# Nanobody substitutions against a YlxR domain-containing protein

Target, a YlxR domain-containing protein from Actinomycetes: MRRHGKLEYGGQAAPLRTCVGCRIRTVKSELLRLVVVEGRVVPDPLGRLPGRGASLHPTLRCLELAERRRAFPRAFRVTGPLDATPVRAHLEGLDAD

Starting nanobody, numbered sequentially along the chain: QVQLVESGGGLVQAGGSLRLSCAASGNLYDFVVWGWYRQTPGSQRELVATIAIFRDSTAGNTNYVDSVKGRFTISGDNAKNTVYLQMSSLKPEDTAVYYCNLLNMRFSGGRVYDYWGQGTQVTVSS

Predicted structure:
Amino acid sequence: MRRHGKLEYGGQAAPLRTCVGCRIRTVKSELLRLVVVEGRVVPDPLGRLPGRGASLHPTLRCLELAERRRAFPRAFRVTGPLDATPVRAHLEGLDAD
Amino acid sequence: QVQLVESGGGLVQAGGSLRLSCAASGNLYDFVVWGWYRQTPGSQRELVATIAIFRDSTAGNTNYVDSVKGRFTISGDNAKNTVYLQMSSLKPEDTAVYYCNLLNMRFSGGRVYDYWGQGTQVTVSS
Repeated sequence: MRRHGKLEYGGQAAPLRTCVGCRIRTVKSELLRLVVVEGRVVPDPLGRLPGRGASLHPTLRCLELAERRRAFPRAFRVTGPLDATPVRAHLEGLDAD
Repeated sequence: QVQLVESGGGLVQAGGSLRLSCAASGNLYDFVVWGWYRQTPGSQRELVATIAIFRDSTAGNTNYVDSVKGRFTISGDNAKNTVYLQMSSLKPEDTAVYYCNLLNMRFSGGRVYDYWGQGTQVTVSS
């Protein structure tokens, strides 16, 4: 379920982040944090990896949208393309399980 | 499943050096993040340094808290499943219990395993 704005939780504010794939704002807990390590986009499901993070719905569709829009270099403020193989393997593993 | 064995702590005079080591026994998967953390009594645990390394790489990404930049160096050795913290120009405020942390990540299946060492005391006398 996608949510917009802080008032979606009956009087309790929740942090919102924007999915870099579909560009919809939703609660942070529904999104997978991503970071860049050595030019690769790495999933950070515990939220403990250092560095600039980006948020993605944990679905292959949102990954494909982010790649098509070339969203990762912009979100991470780096030049050149990034290798999304680690996050793709993560998402495919969730589906296969 | 993975055990961490720390060594290298002790007592040193200000301005001195120590090298901490932490070796993992067991299987490491696709990507590991080693961390050194420290804690003094009555305080929250503080991140000191991290190194993030792919198992198919010879390089890693390092990060340091500002108070140790230029004095501490974290390094990893994939062949030995070991992380090091070289501490130089030690100050009394570096006195703490130092903990090794390992995030062992298998991308397929979305698996992340979090391990902690027992801690080693570092005491810097003035």

All structures and binding outcomes described here are computed predictions, not measurements.

## 1. M105G

The predicted effect of M105G on binding is strongly detrimental. In the starting design, Met105 of the binder's CDR3 rests against target Pro43, whereas the glycine mutant cannot be placed reliably on the target. The loss of hydrophobic bulk, perhaps together with added loop flexibility, is a plausible cause. The starting design remains the current lead.

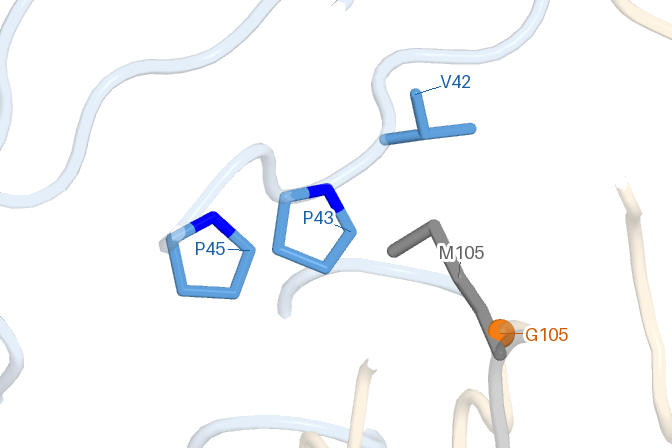
M105G with target Val42, Pro43 and Pro45; close-ups show the old side chain in gray, the new one in orange and target residues in blue. The close-ups each come from a single predicted structure, whose polar contacts are dashed; a bond that most other predictions lack is treated as absent in the text.

## 2. F107I

After F107I, the binder is predicted to bind about as before, and the current lead is kept. Phe107 in CDR3 lies against target Val42, Pro43 and Pro86. Isoleucine keeps both prolines and trades Val42 for His90, adding a backbone hydrogen bond there. Among other shifts, binder Arg111 gains a salt bridge with target Asp97, while binder Ser57 loses its hydrogen bond to target Glu38. The gains and losses may cancel.

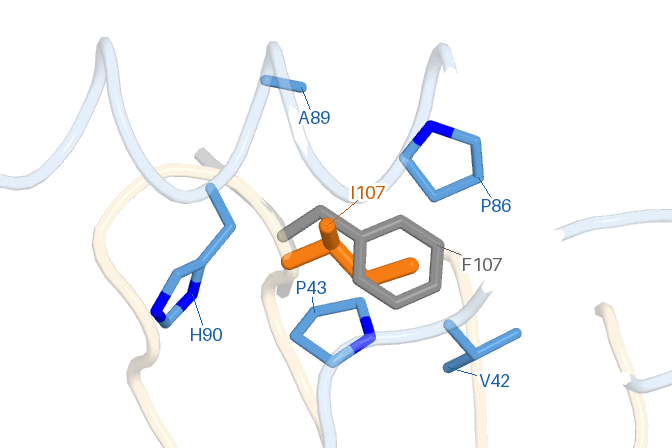
F107I with target Val42, Pro43, Pro86, Ala89 and His90.

## 3. G109N

Carrying G109N, the binder is expected to be no different in affinity from the current lead. Gly109 in CDR3 only grazes target Ala89 and Gly93, and asparagine grazes Gly93 alone. The neutral amide appears to find no partner on this helix.

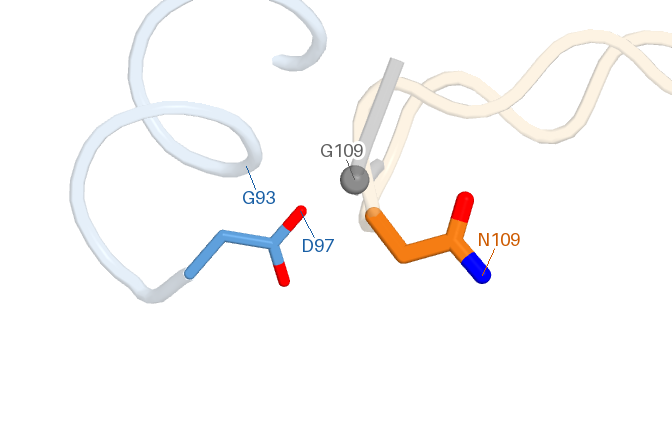
G109N with target Gly93 and Asp97.

## 4. G109T

The computed effect of G109T on binding is neutral. Threonine shifts the faint contacts of this CDR3 position from target Ala89 and Gly93 to Gly93, Leu94 and Asp97. There seems to be room for a small, uncharged side chain, but little to gain from one.

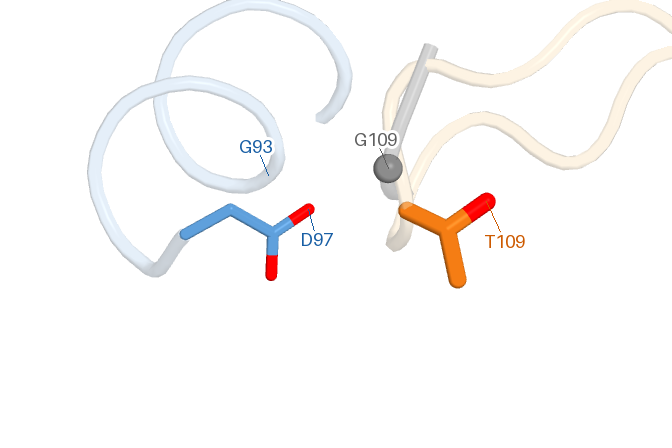
G109T with target Gly93 and Asp97.

## 5. A59G

After A59G, the modelled binder likely binds as before. Ala59 in CDR2 makes only marginal contact with target Glu38, as does glycine, which suggests that the methyl group contributes little. The substitution is not retained.

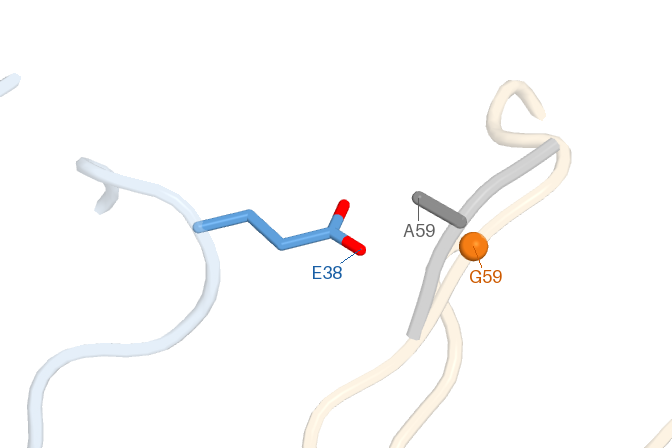
A59G with target Glu38.

## 6. F54E

Carrying F54E, the nanobody is predicted to be a far weaker binder than the current lead. Phe54 in CDR2 sits against target Val37, Arg40, Val42 and Pro86, and the glutamate mutant has no dependable binding geometry. Although Arg40 offers a positive charge, the patch is mostly nonpolar and probably cannot repay the cost of stripping water from a carboxylate.

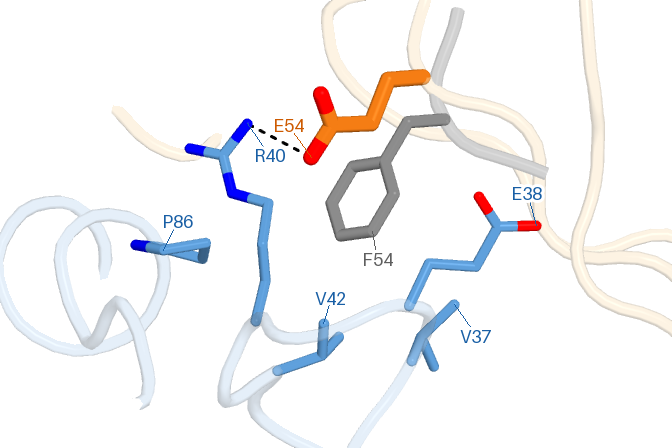
F54E with target Val37, Glu38, Arg40, Val42 and Pro86.

## 7. F107H

The predicted effect of F107H on binding is detrimental. Of the target residues under binder Phe107, histidine keeps Pro86 but loses Val42 and Pro43, while forming a main-chain hydrogen bond with the backbone of target His90. Since isoleucine is tolerated, hydrophobic coverage of both prolines seems to matter more than an aromatic ring.

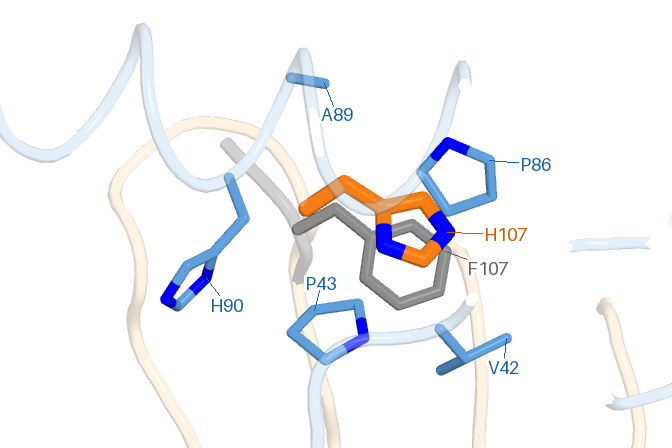
F107H with target Val42, Pro43, Pro86, Ala89 and His90.

## 8. G109K

After G109K, the binder is predicted to bind tighter, and this mutant becomes the current lead. Where glycine skims target Ala89 and Gly93, lysine skims Gly93, Leu94 and Asp97. Binder Asp114 gains contact with target Leu46, while binder Phe31 and Leu103 draw back from target Leu49 and Arg48, respectively. Threonine reaches the same residues without benefit, so attraction between lysine and Asp97 may be responsible, although no salt bridge is modelled.

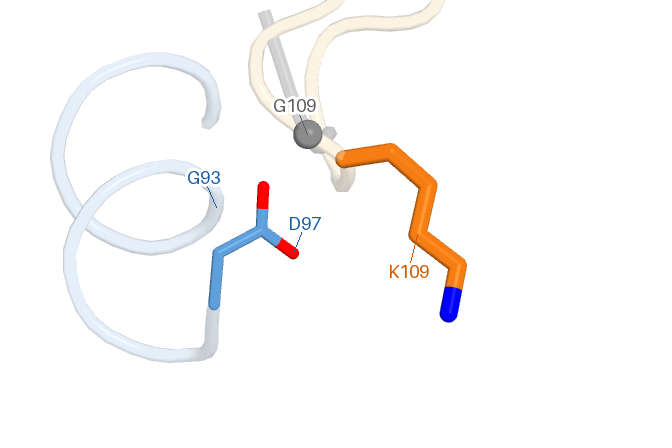
G109K with target Gly93 and Asp97.

## 9. L103R

Carrying L103R, the nanobody is expected to be a weaker binder than the current lead. Leu103 in CDR3 lightly contacts target Leu46 and Arg48. Arginine presses against Arg48, bringing like charges together, and binder Asp114 loses both its salt bridge with Arg48 and its contact with Leu46. Charge repulsion is the likely explanation.

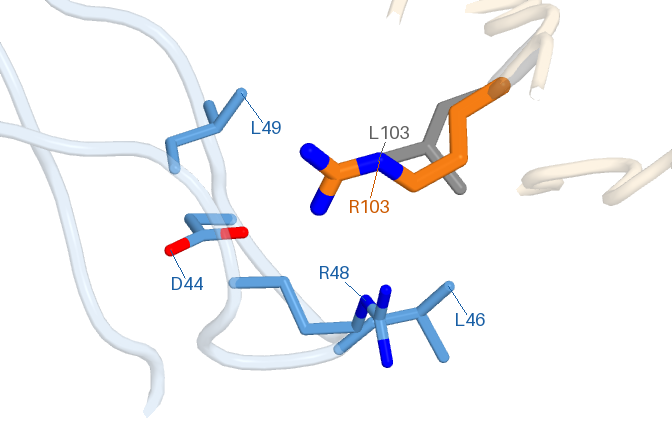
L103R with target Asp44, Leu46, Arg48 and Leu49.

## 10. V33I

The modelled effect of V33I on binding is detrimental. Val33 in CDR1 leans on target Leu49, and isoleucine does the same. Binder Phe31 also regains Leu49, and binder Leu103 settles against target Leu46 and Arg48. These contacts do not explain the decline, though the site may simply fit the smaller side chain better.

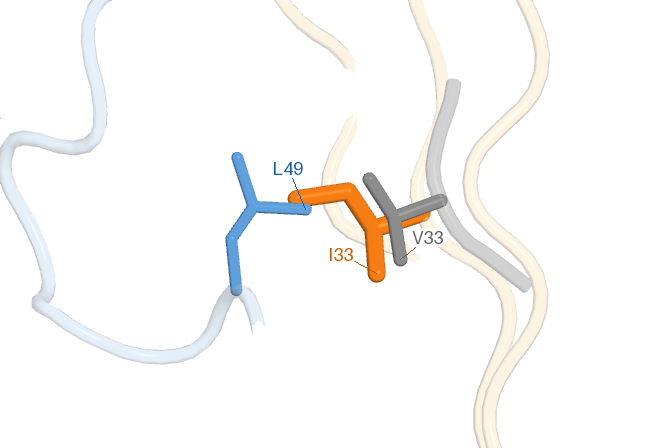
V33I with target Leu49.

## 11. G110D

After G110D, the binder is predicted to bind more loosely. Gly110 in CDR3 just reaches target His90, Gly93 and Leu94, whereas aspartate lies against His90 and Leu94 and hydrogen-bonds to His90. Some contacts form elsewhere, but CDR3 loses the backbone hydrogen bond from Phe107 to target His90 and the packing of Val112 and Asp114 against target Pro45 and Leu46. A charged group against this helix may unsettle the rest of the loop.

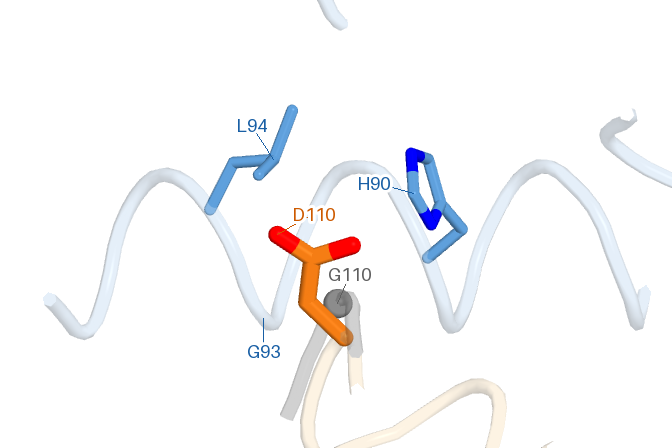
G110D with target His90, Gly93 and Leu94.

## 12. F54Y

Carrying F54Y, the nanobody is computed to be a far weaker binder than the current lead. Tyrosine preserves the contacts of binder Phe54 with target Val37, Arg40 and Val42 but loses Pro86. So large a penalty for an added hydroxyl suggests a snug site that disfavors polar groups, in keeping with F54E.

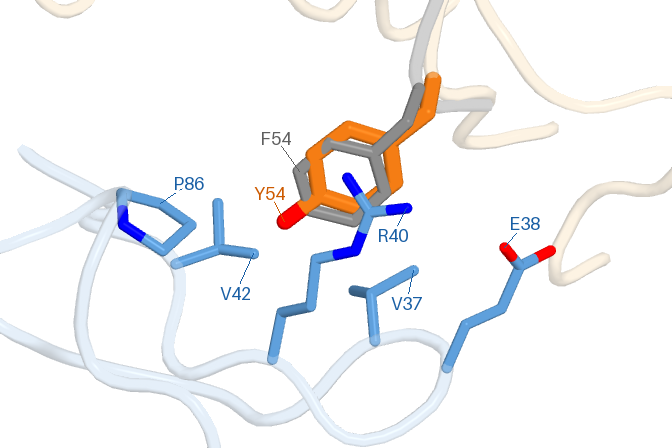
F54Y with target Val37, Glu38, Arg40, Val42 and Pro86.

## 13. A52V

The predicted effect of A52V on binding is detrimental. Ala52 in CDR2 contacts target Val37, and valine extends to Pro50 as well. However, binder Phe54 loses target Pro86, and binder Asn61 loses Val37. The branched side chain may displace its neighbors, costing more than its new contact provides.

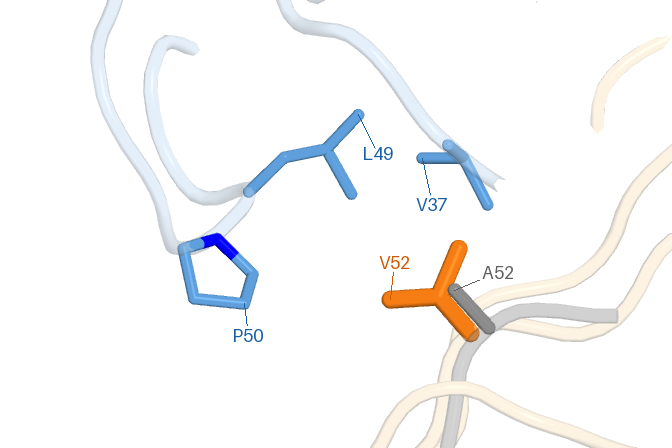
A52V with target Val37, Leu49 and Pro50.

## 14. S57Q

After S57Q, the binder is expected to bind as before, and the current lead stands. Ser57 in CDR2 hydrogen-bonds to target Glu38, whereas glutamine only brushes Glu38 and Arg40. That bond is either dispensable or offset by other changes, which include a new hydrogen bond from binder Asn61 to the backbone of target Val36.

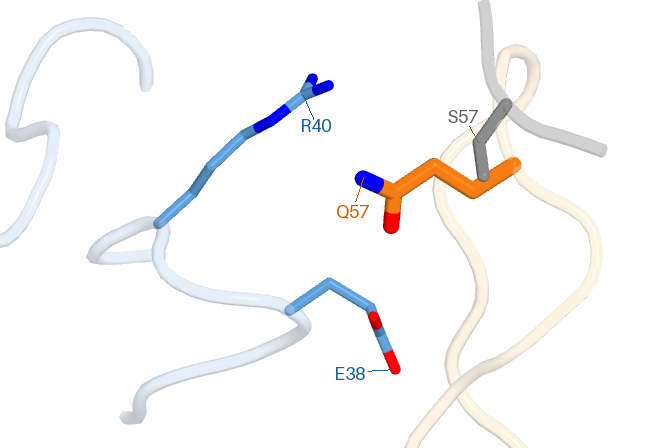
S57Q with target Glu38 and Arg40.

## 15. A59G

Carrying A59G, now alongside G109K, the binder is predicted to be no different in affinity from the current lead. Alanine and glycine again make minimal contact with target Glu38. A new backbone hydrogen bond from binder Gly60 to Glu38 brings no evident benefit, and alanine is kept.

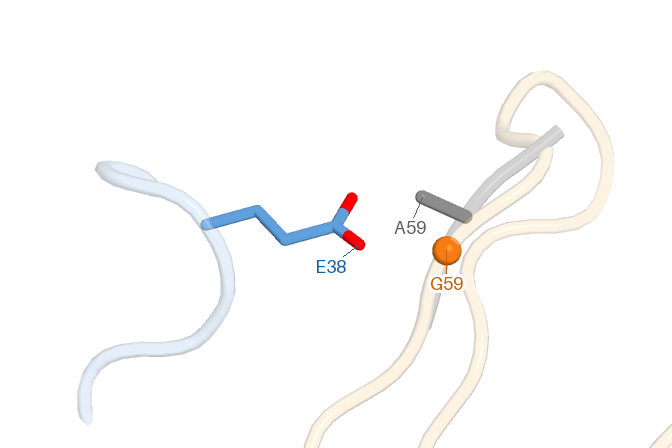
A59G with target Glu38.

## 16. L103Q

The computed effect of L103Q on binding is favorable, and it joins G109K in the current lead. Binder Leu103 sits at the fringe of target Leu46 and Arg48, whereas glutamine rests against Leu46. Binder Asn101 gains a hydrogen bond to Arg48, although binder Asn61 loses target Val37. A neutral polar side chain plausibly suits this partly charged loop, without the repulsion expected from arginine.

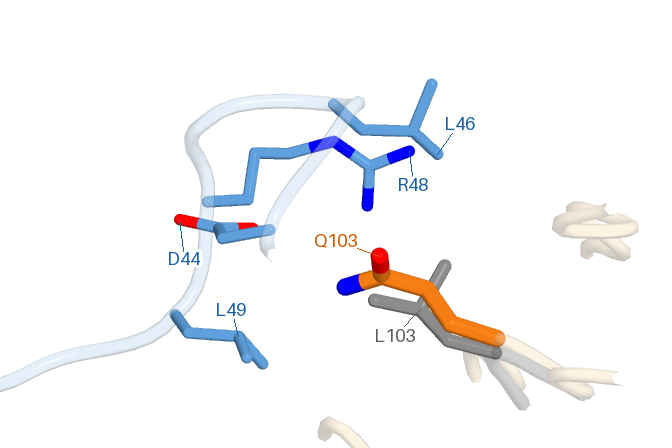
L103Q with target Asp44, Leu46, Arg48 and Leu49.

## 17. G110S

After G110S, the modelled binder likely binds as before, so glycine stays. Serine turns the faint contacts of binder Gly110 with target His90, Gly93 and Leu94 into close ones and hydrogen-bonds to the backbone of His90 and Leu94. Binder Phe107 exchanges target Ala89 for Val42. A small neutral residue seems to fit, but its added contacts yield no net gain.

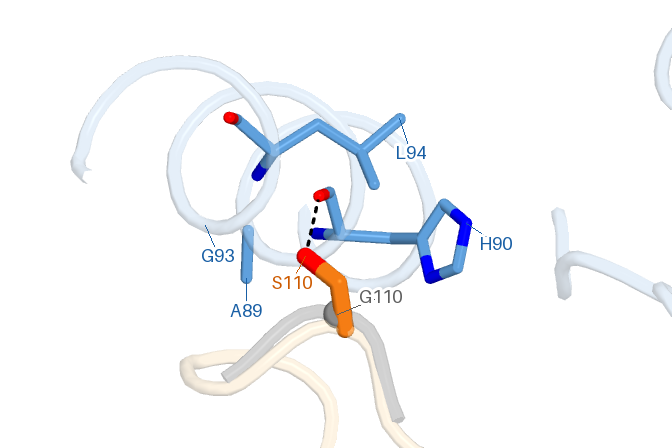
G110S with target Ala89, His90, Gly93 and Leu94.

## 18. M105F

Carrying M105F, the nanobody is predicted to be a stronger binder than the current lead, which it replaces. In this background, binder Met105 is only in light contact with target Pro43, Pro45 and Leu49, and so is phenylalanine. The contacts therefore do not account for the gain. Given the result with glycine, a bulky, more rigid hydrophobic side chain may help hold CDR3 in shape.

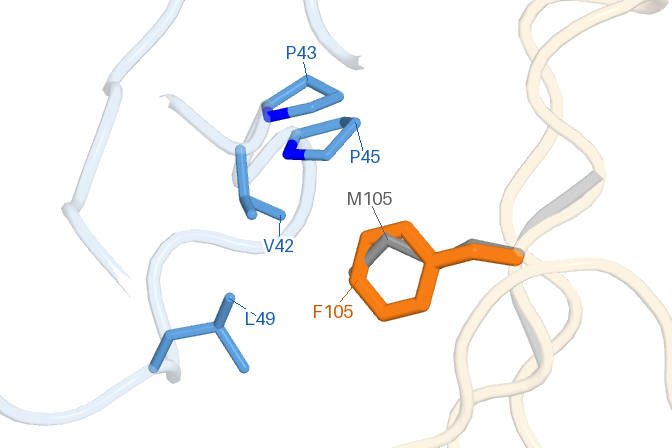
M105F with target Val42, Pro43, Pro45 and Leu49.

## 19. G110K

The predicted effect of G110K on binding is detrimental, and the current lead is unchanged. Lysine lies against target His90, Leu91 and Gly93, on a helix that binder Gly110 scarcely reaches. Binder Asn61, Gln103 and Phe107 also gain contacts, so lost packing is no explanation. Together with aspartate and serine, the result suggests that this position tolerates a small neutral residue but not a larger, charged one.

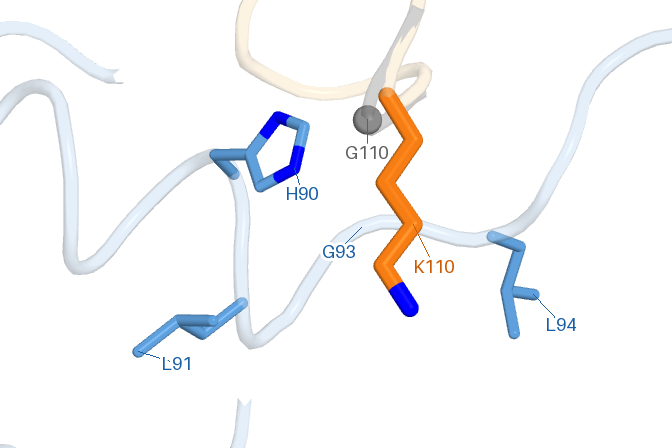
G110K with target His90, Leu91, Gly93 and Leu94.

## Final design and what the predictions favor

The best design carries L103Q+M105F+G109K, all in CDR3, and is predicted to bind far better than the starting nanobody, with a confidently modelled interface.

Final sequence: QVQLVESGGGLVQAGGSLRLSCAASGNLYDFVVWGWYRQTPGSQRELVATIAIFRDSTAGNTNYVDSVKGRFTISGDNAKNTVYLQMSSLKPEDTAVYYCNLQNFRFSKGRVYDYWGQGTQVTVSS

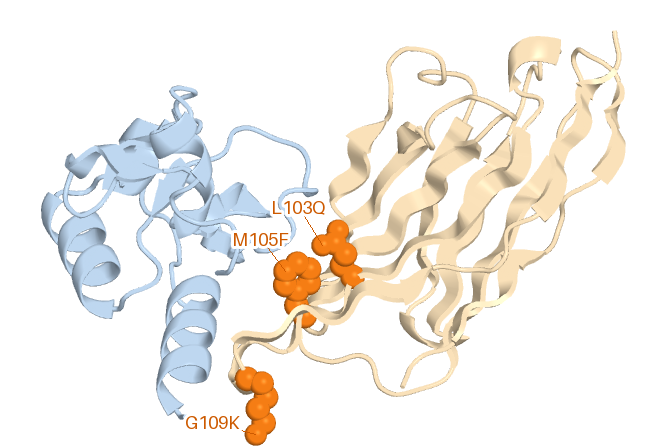
The final complex, with the target in pale blue, the binder in pale orange and the side chains of L103Q+M105F+G109K as orange spheres.

The predictions favor a hydrophobic center. Binder Phe54 covers target Val37, Arg40, Val42 and Pro86, while phenylalanine or isoleucine at binder position 107 covers target Pro43 and Pro86. Binder position 105 needs nonpolar bulk, with phenylalanine the best of those tried. In CDR1, Phe31 lies against target Val37 and Val42, and Val33 against target Leu49.

Around this center, they favor polar residues that complement the target's charges. Binder Asp56 and Asp114 form salt bridges with target Arg40 and Arg48, respectively, though neither aspartate is tested by substitution. Neutral glutamine is preferred at binder position 103, beside target Leu46 and Arg48, and lysine at position 109, near target Asp97. Binder positions 57 and 59 tolerate the changes tried.

In the binder, the predictions disfavor polar groups at 54, histidine at 107, glycine at 105, a positive charge at 103, either charge at 110, and added bulk at 33 or 52, even where such substitutions create new contacts.